The starting design was a nanobody (VHH) against a YARHG domain-containing protein from unclassified Deltaproteobacteria. Every structure here was computed, and every verdict on binding came from a prediction rather than a measurement.

Target sequence: MHATWVSLLVWVLLIPEYWVPAVPGREDLGDFRVGKWASAGEFPTLAECEQFRATTIGITSAQGALDAAARFNSGMCLDKEEAQKYLSR

Starting nanobody, numbered sequentially rather than by an antibody scheme: EVQLVESGGGLVQAGGSLRLFCAASGFIDNTAVMAWLRQAPGKRREWVALISASGTTLYADSVKDRFTISRDNAKNTVSLQMNSLKPEDTAIYFCAREKGGKISLWGQGTQVTVSS

Predicted complex (target, then binder):
Amino acid sequence: MHATWVSLLVWVLLIPEYWVPAVPGREDLGDFRVGKWASAGEFPTLAECEQFRATTIGITSAQGALDAAARFNSGMCLDKEEAQKYLSR
Amino acid sequence: EVQLVESGGGLVQAGGSLRLFCAASGFIDNTAVMAWLRQAPGKRREWVALISASGTTLYADSVKDRFTISRDNAKNTVSLQMNSLKPEDTAIYFCAREKGGKISLWGQGTQVTVSS
């Protein structure tokens, strides 16, 4: 038996699985070689997903882990049905 | 106004386990992201684990599968179970709270020392 996704709506934080900056210091640029995404967590609301994403960007930036910060900055919060389209690879 | 107090640190042999606890001395917003960070001698403070209000977790690669963060909103506590400890885990461990998308409050820390 399944609970319906409508009654248990889930938001997924997607981040690029691999990240190669095209220009040093431009962490906003994506990986030209790979179009793969990974889940970094699930959340009951969009707001909580974005809060978690923002917190992670902040903490990794403060530590100088700029590659990690870029991955989360390029991330997106999508409902589980939309997220599955990216995770099926 | 709110103070975070860490406890549970100590000396342990490599391969051993410790459980750290964090208690707030006042009101803590149960919607906040909570974190553990650590600082080894001569190193910058680094994040260890995050936990969302709903219990979703994220770990630094160096501790993944060995450490488990958890929270008890009814008791206003956060804990960190640390297993398979290595000398490289030696550090002062800090509990921290998010506000406005930023880590903005942490305690004085608790020392963890892992001997080989």
């Amino acid at each position: 038996m399944h609970a319906t996704w409508v009654s248990l709506l889930v938001w997924v934080l997607l981040i690029p699985e691999y990240w190669v900056p095209a220009v040093p210091g431009r962490e906003d640029l994506g990986d030209f070689r790979v179009g793969k995404w990974a889940s970094a967590g699930e959340f009951p609301t969009l707001a909580e997903c974005e809060q978690f994403r923002a917190t992670t960007i902040g903490i990794t930036s403060a530590q100088g882990a700029l590659d990690a910060a870029a991955r989360f900055n390029s991330g997106m919060c999508l409902d589980k049905e939309e997220a599955q389209k990216y995770l099926s690879r | 106004e709110v103070q975070l107090v860490e406890s549970g640190g100590g000396l342990v042999q490599a391969g051993g386990s410790l459980r750290l606890f964090c208690a707030a001395s006042g009101f803590i917003d149960n919607t906040a992201v909570m974190a553990w960070l650590r600082q080894a001698p001569g190193k910058r403070r680094e994040w260890v684990a995050l936990i969302s209000a709903s219990g979703t977790t994220l770990y630094a690669d160096s501790v993944k599968d060995r450490f488990t963060i958890s929270r008890d909103n009814a008791k206003n506590t956060v804990s960190l179970q640390m297993n398979s400890l290595k000398p490289e885990d030696t550090a002062i461990y800090f509990c921290a709270r998010e506000k406005g998308g930023k880590i903005s409050l942490w305690g004085q820390g608790t020392q963890v020392t892992v001997s080989s």

The binder lay along a helical face of the target. CDR1 met target Q51, F52 and T55, while CDR3 touched Q51, T55 and I59. CDR2 gathered around target F52, hydrogen-bonded to E48 and reached a strand at E42 and F43. The binder's framework residues R44 and W47 sat near target A62 and Q63.

## Position 58, L to F

The first variant changed L to F at position 58 in CDR2, where the leucine rested against target F52 and F72. It was dropped, being predicted to bind worse. No reliable pose emerged, but a rigid ring may have been too bulky beside the target's aromatics.

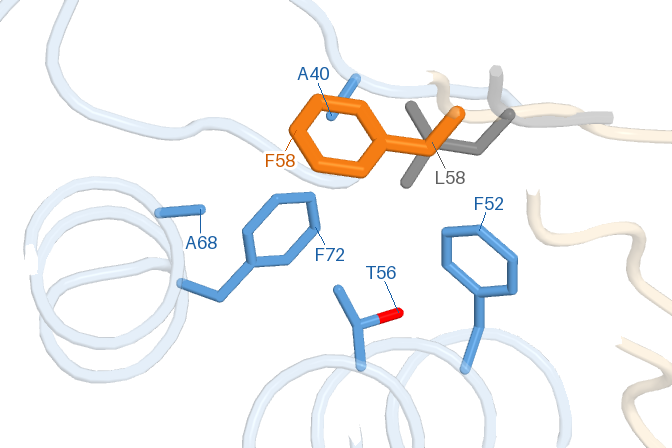
L to F at binder position 58 near target F52 and F72, with the old side chain gray, the new one orange and target residues blue. Each close-up shows one of several predicted models, with close polar atoms joined by dashes; some don't hold up in repeat predictions, and the text doesn't count them.

## Position 54, S to R

This variant changed S to R at position 54 in CDR2. The serine touched target P44 and hydrogen-bonded to E48 through backbone and side chain. The variant was a worse predicted binder than the running best and could not be placed confidently. Arginine complements glutamate in charge, but probably could not reproduce serine's short-range bonding.

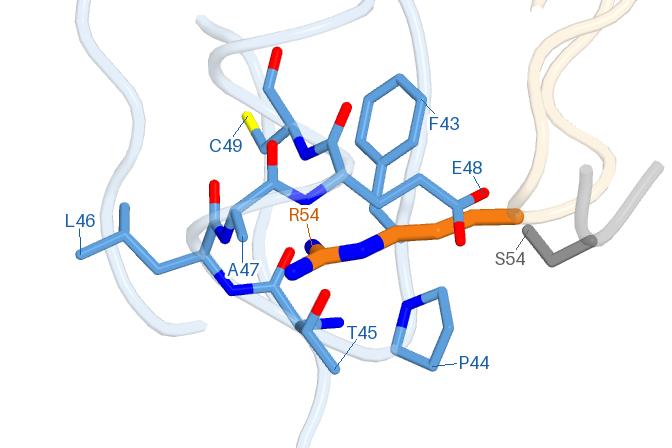
S to R at position 54, overlaid on the earlier pose, near target P44 and E48.

## Positions 32 and 58

A to V at position 32 in CDR1 came with L to Y at position 58. The alanine grazed target Q51, and the leucine contacted F52 and F72. Predicted recognition was poorer than in the running best. The pose was uncertain, and either enlargement could have been responsible.

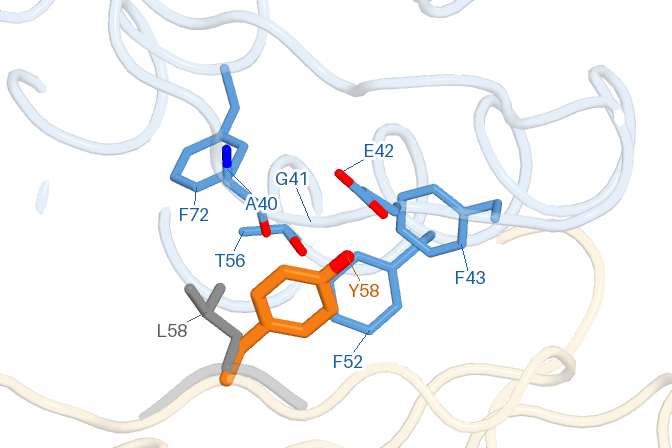
L to Y at position 58, overlaid on the earlier pose, near target F52 and F72.

## Position 57, T to S

The next mutation was T to S at position 57, a CDR2 residue that only brushed target F52. It was predicted to help binding and was carried forward. Serine made the same marginal contact, so the contacts did not explain the gain.

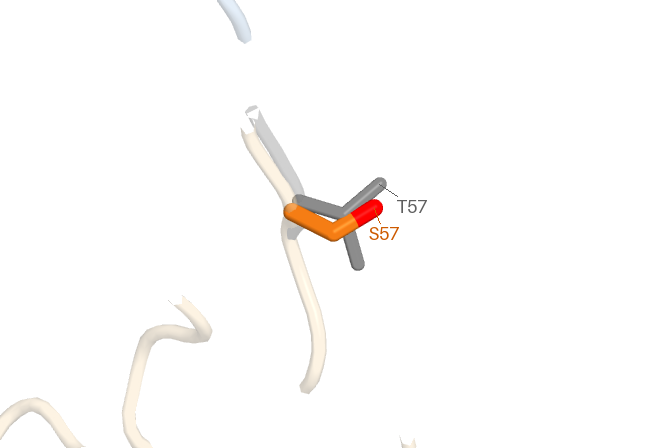
T to S at position 57, with no target residue close enough to draw.

## Position 32, A to V

A to V at position 32, on the fringe of target Q51, was now tested alone. Next to the running best, the variant was expected to bind worse. It gave no dependable pose; a branched side chain may have disturbed the shape of CDR1.

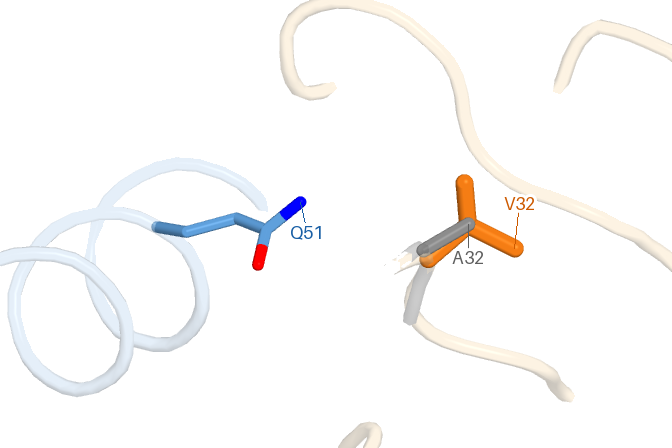
A to V at position 32 beside target Q51.

## Positions 31 and 58, S and V

T to S at position 31 in CDR1 was paired with L to V at position 58. The threonine's backbone hydrogen-bonded to target Q51, and the leucine lay against F52 and F72. The variant was a keeper, predicted to bind better.

Both new residues preserved those contacts. Binder L37 gained contact with target Q63, while packing was lost between binder W47 and target I59, binder S52 and target E48, and binder E98 and target Q51. The smaller side chains may have let the binder settle differently, though neither could be credited alone.

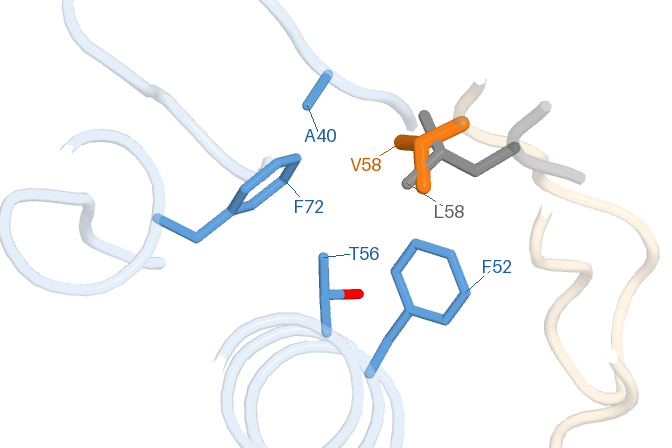
L to V at position 58 near target F52 and F72.

## Positions 33 and 58

This variant combined V to Y at position 33 in CDR1 with V to I at position 58. Binder V33 sat against target F52 and T55, and binder V58 against F52 and F72. It was a far worse predicted binder than the running best. With no trustworthy pose, crowding around target F52 was plausible but could not be assigned to either mutation.

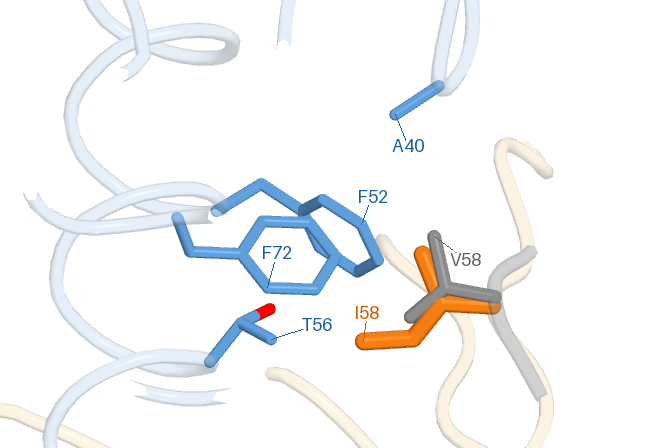
V to I at position 58, overlaid on the earlier pose, near target F52 and F72.

## Positions 31 and 58, N and L

S to N at position 31 came with V to L at position 58, replacing the residues that met target Q51 and the F52 and F72 pair, respectively. Modelled recognition was poorer than in the running best.

Asparagine kept the backbone bond, and leucine added target T56 to its contacts. Binder L37 moved from target Q63 to I59, and binder W47 and S52 regained their earlier packing. The added contacts did not explain the loss, though the result fitted a preference for smaller residues at one or both positions.

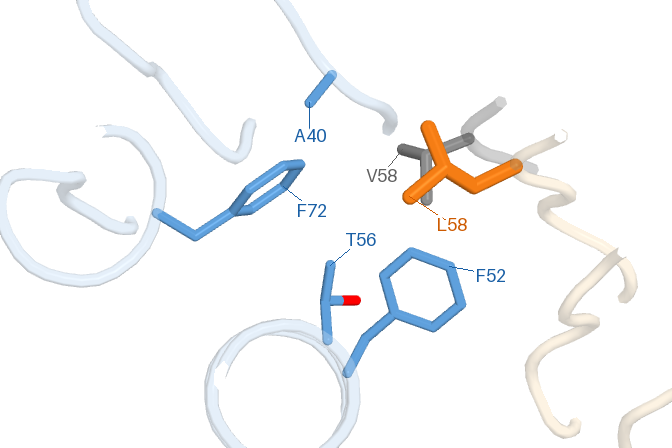
V to L at position 58 near target F52, T56 and F72.

## Position 33, V to Y

V to Y at position 33 was tested alone, replacing the valine against target F52 and T55. It was predicted to hinder binding severely, and the pose was unresolved. Tyrosine probably did not fit so close to the helix, which could also account for the earlier paired result.

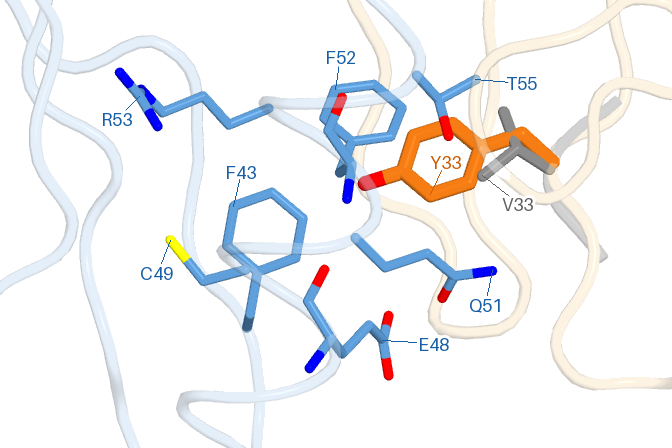
V to Y at position 33, overlaid on the earlier pose, near target Q51, F52 and T55.

## Position 56, T to F

This variant changed T to F at position 56 in CDR2. The threonine lay against target G41 and F43 and hydrogen-bonded to the E42 backbone. Next to the running best, it was predicted to bind far worse. No convincing pose was found. Phenylalanine could not make that bond and was probably too large for the space beside the strand.

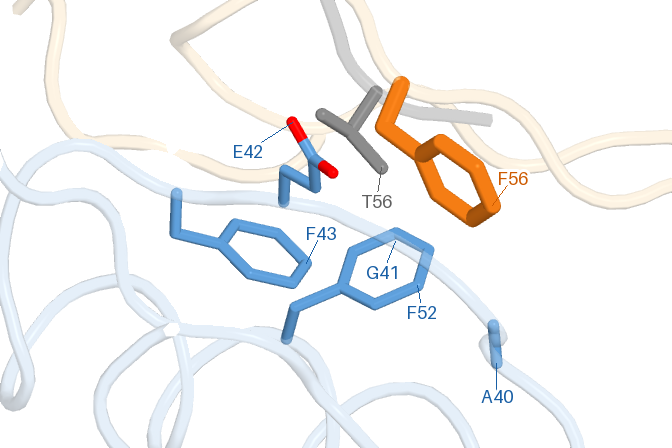
T to F at position 56 near target G41, E42 and F43.

## Position 101, G to Y

G to Y at position 101 replaced a CDR3 glycine that skimmed target T55, G58 and I59. The variant was kept, with better predicted binding. Tyrosine packed against target Q51 and A54, apparently covering helix surface that glycine could not reach.

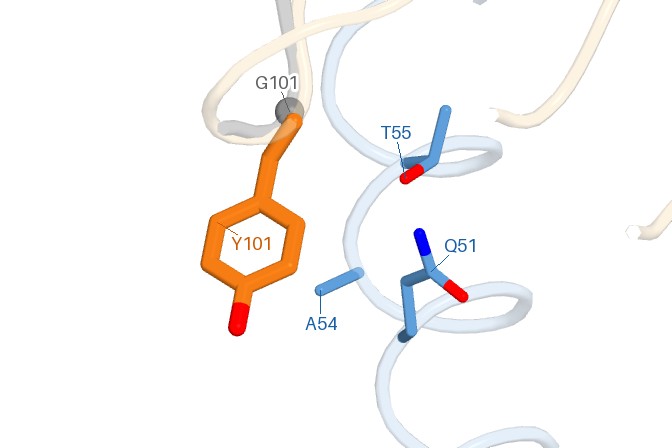
G to Y at position 101 near target Q51, A54 and T55.

## Positions 101 and 103

Y to S at position 101 was combined with I to M at position 103, also in CDR3. The tyrosine covered target Q51 and A54, and the isoleucine touched I59. The variant was a worse predicted binder than the running best. Methionine still met target I59, but serine only grazed A54, T55 and G58. Losing the ring was the likelier cause, although it was not isolated.

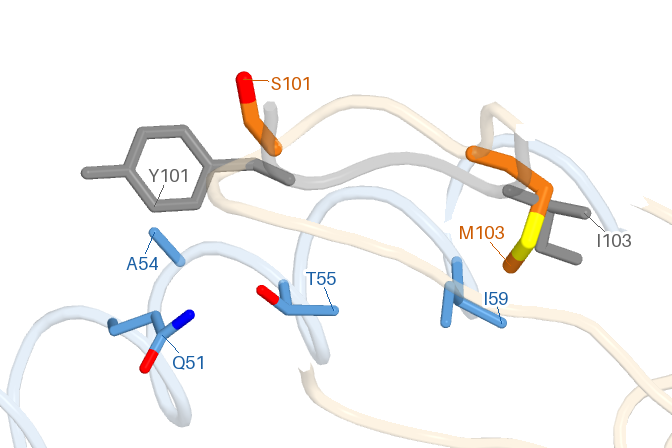
Y to S at position 101 and I to M at position 103 near target Q51, A54, T55 and I59.

## Position 103, I to P

I to P at position 103 replaced the side chain resting on target I59. Predicted recognition was much poorer than in the running best, with no reliable pose. Proline may have distorted the CDR3 backbone as well as shortening the hydrophobic reach.

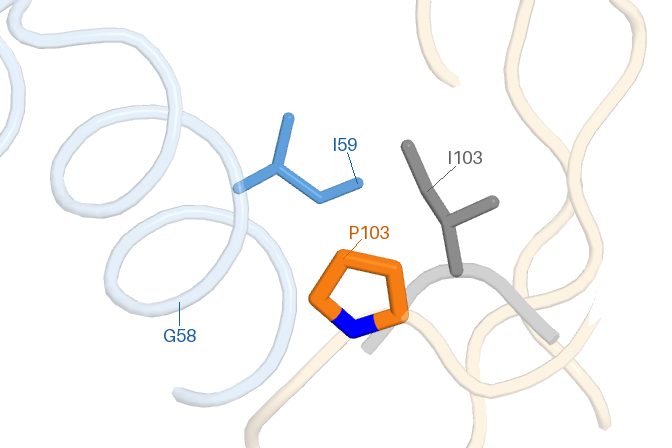
I to P at position 103 near target G58 and I59.

## Positions 51 and 101

I to G at position 51 in CDR2 accompanied Y to S at position 101. The isoleucine hardly met target F52, while the tyrosine lay on Q51 and A54. Together, the mutations were predicted to hinder binding greatly, and the binder could not be placed confidently. Serine at 101 had previously allowed a pose, so glycine may have removed internal support for CDR2.

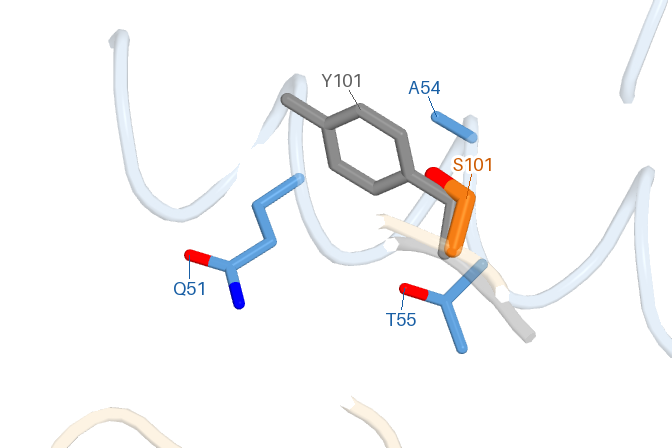
Y to S at position 101 near target Q51, A54 and T55.

## Position 50, L to S

This variant changed L to S at position 50 in CDR2, where leucine spanned target F52, T55, T56 and I59. Next to the running best, it was expected to bind far worse.

Serine touched only target F52, and the pose shifted. Binder A35 met target I59, binder R44 formed a salt bridge with target D67, and binder R45 hydrogen-bonded to target Q63. However, binder S31 and E98 lost their bonds to target Q51, and binder S54 left target P44. The leucine had probably anchored the whole arrangement.

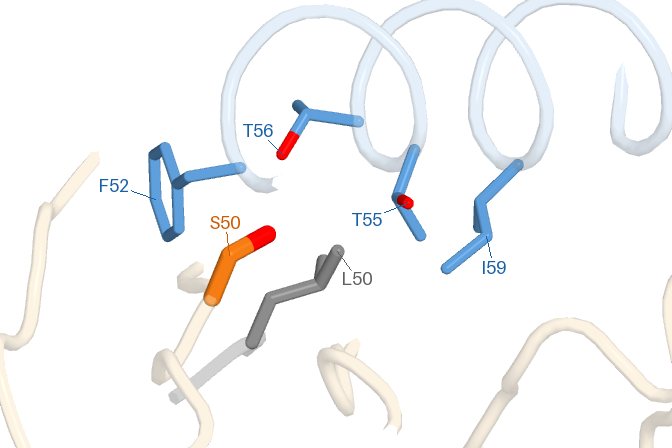
L to S at position 50 near target F52, T55, T56 and I59.

## Positions 52 and 101

S to P at position 52 in CDR2 came with Y to L at position 101. The serine touched target F43 and F52 and hydrogen-bonded to E48; the tyrosine covered Q51 and A54. The variant was dropped, with far worse predicted binding and no dependable pose. Proline lacks the hydroxyl and could have bent the loop, but leucine may also have contributed.

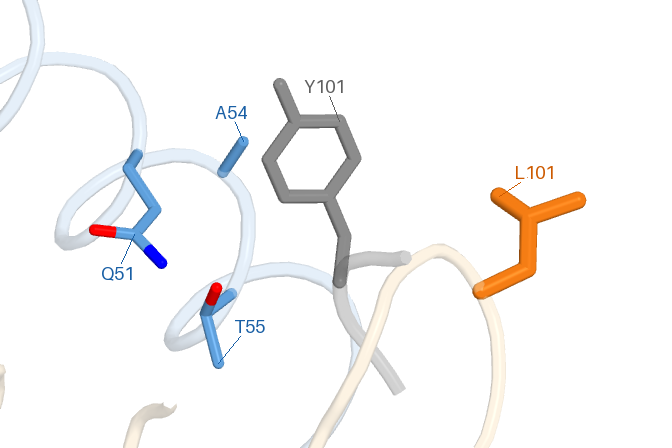
Y to L at position 101, overlaid on the earlier pose, near target Q51 and A54.

## Position 58, V to T

V to T at position 58 replaced the valine against target F52 and F72. The variant was a far worse predicted binder than the running best, and its pose was uncertain. Threonine has nearly valine's shape, suggesting that this aromatic patch disfavored a hydroxyl in place of a methyl.

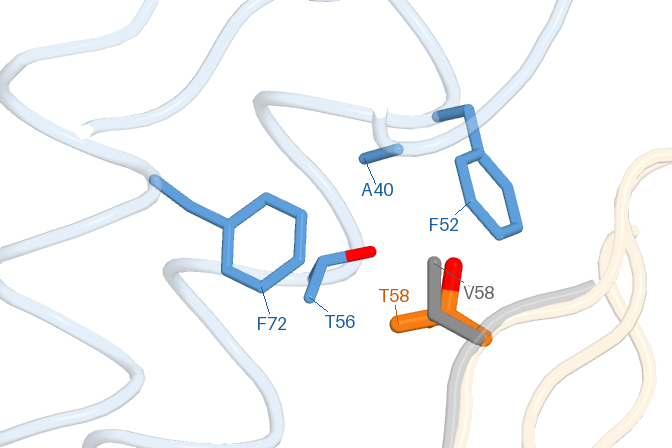
V to T at position 58, overlaid on the earlier pose, near target F52 and F72.

## Positions 28 and 56

I to T at position 28 in CDR1 was paired with T to V at position 56. The isoleucine had no consistent target contact, while the threonine touched G41 and F43 and bonded to the E42 backbone. Predicted recognition improved over the running best, and both mutations were kept.

Binder T28 likewise made no lasting contact. Valine gave up the hydrogen bond but packed against target G41, F43 and F52. A compact nonpolar residue may have suited this spot, though its effect was not separated from that of position 28.

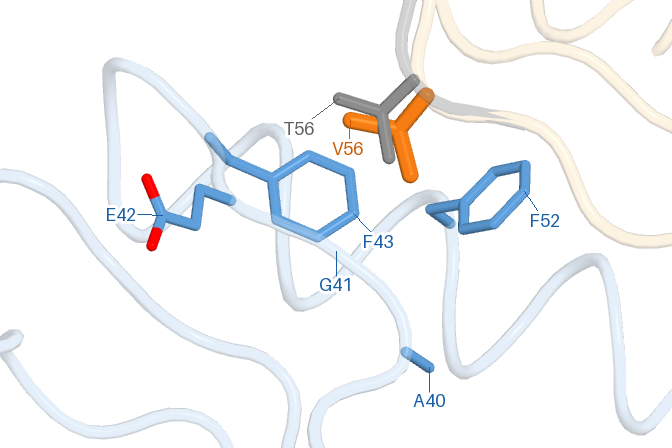
T to V at position 56 near target G41, E42, F43 and F52.

## What the target favored

That last variant was the best overall, with a confidently modelled interface and far better predicted binding than the start. It carried the new residues T28, S31, V56, S57, V58 and Y101.

Final nanobody: EVQLVESGGGLVQAGGSLRLFCAASGFTDNSAVMAWLRQAPGKRREWVALISASGVSVYADSVKDRFTISRDNAKNTVSLQMNSLKPEDTAIYFCAREKGYKISLWGQGTQVTVSS

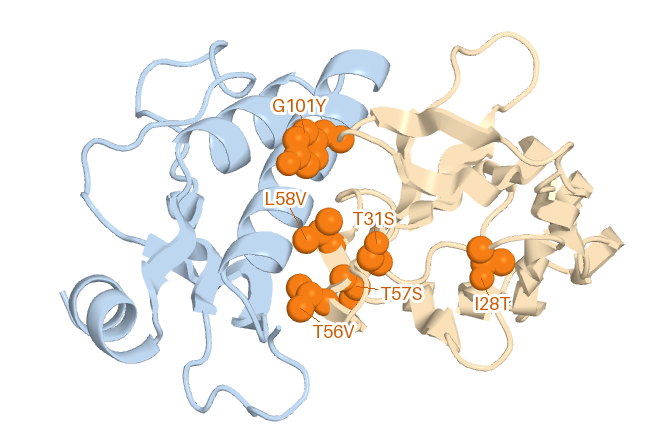
The final complex, with the target pale blue, the binder pale orange and side chains that differ from the start as orange spheres.

The predictions favored a close nonpolar fit around target F52, with leucine at binder position 50 and compact valines at 33, 56 and 58. Around that core, the favored design had serines at binder positions 52 and 54 bonding to target E48, while binder E98 and the S31 backbone bonded to target Q51. In CDR3, the predictions favored tyrosine at 101 over target Q51 and A54, and retained isoleucine at 103 against target I59.

They argued against aromatic rings at binder positions 33, 56 and 58, small polar residues at 50 and 58, valine at 32, arginine at 54 and proline at 103. Glycine at 51 and proline at 52 were also suspect, though each was tested only alongside another mutation.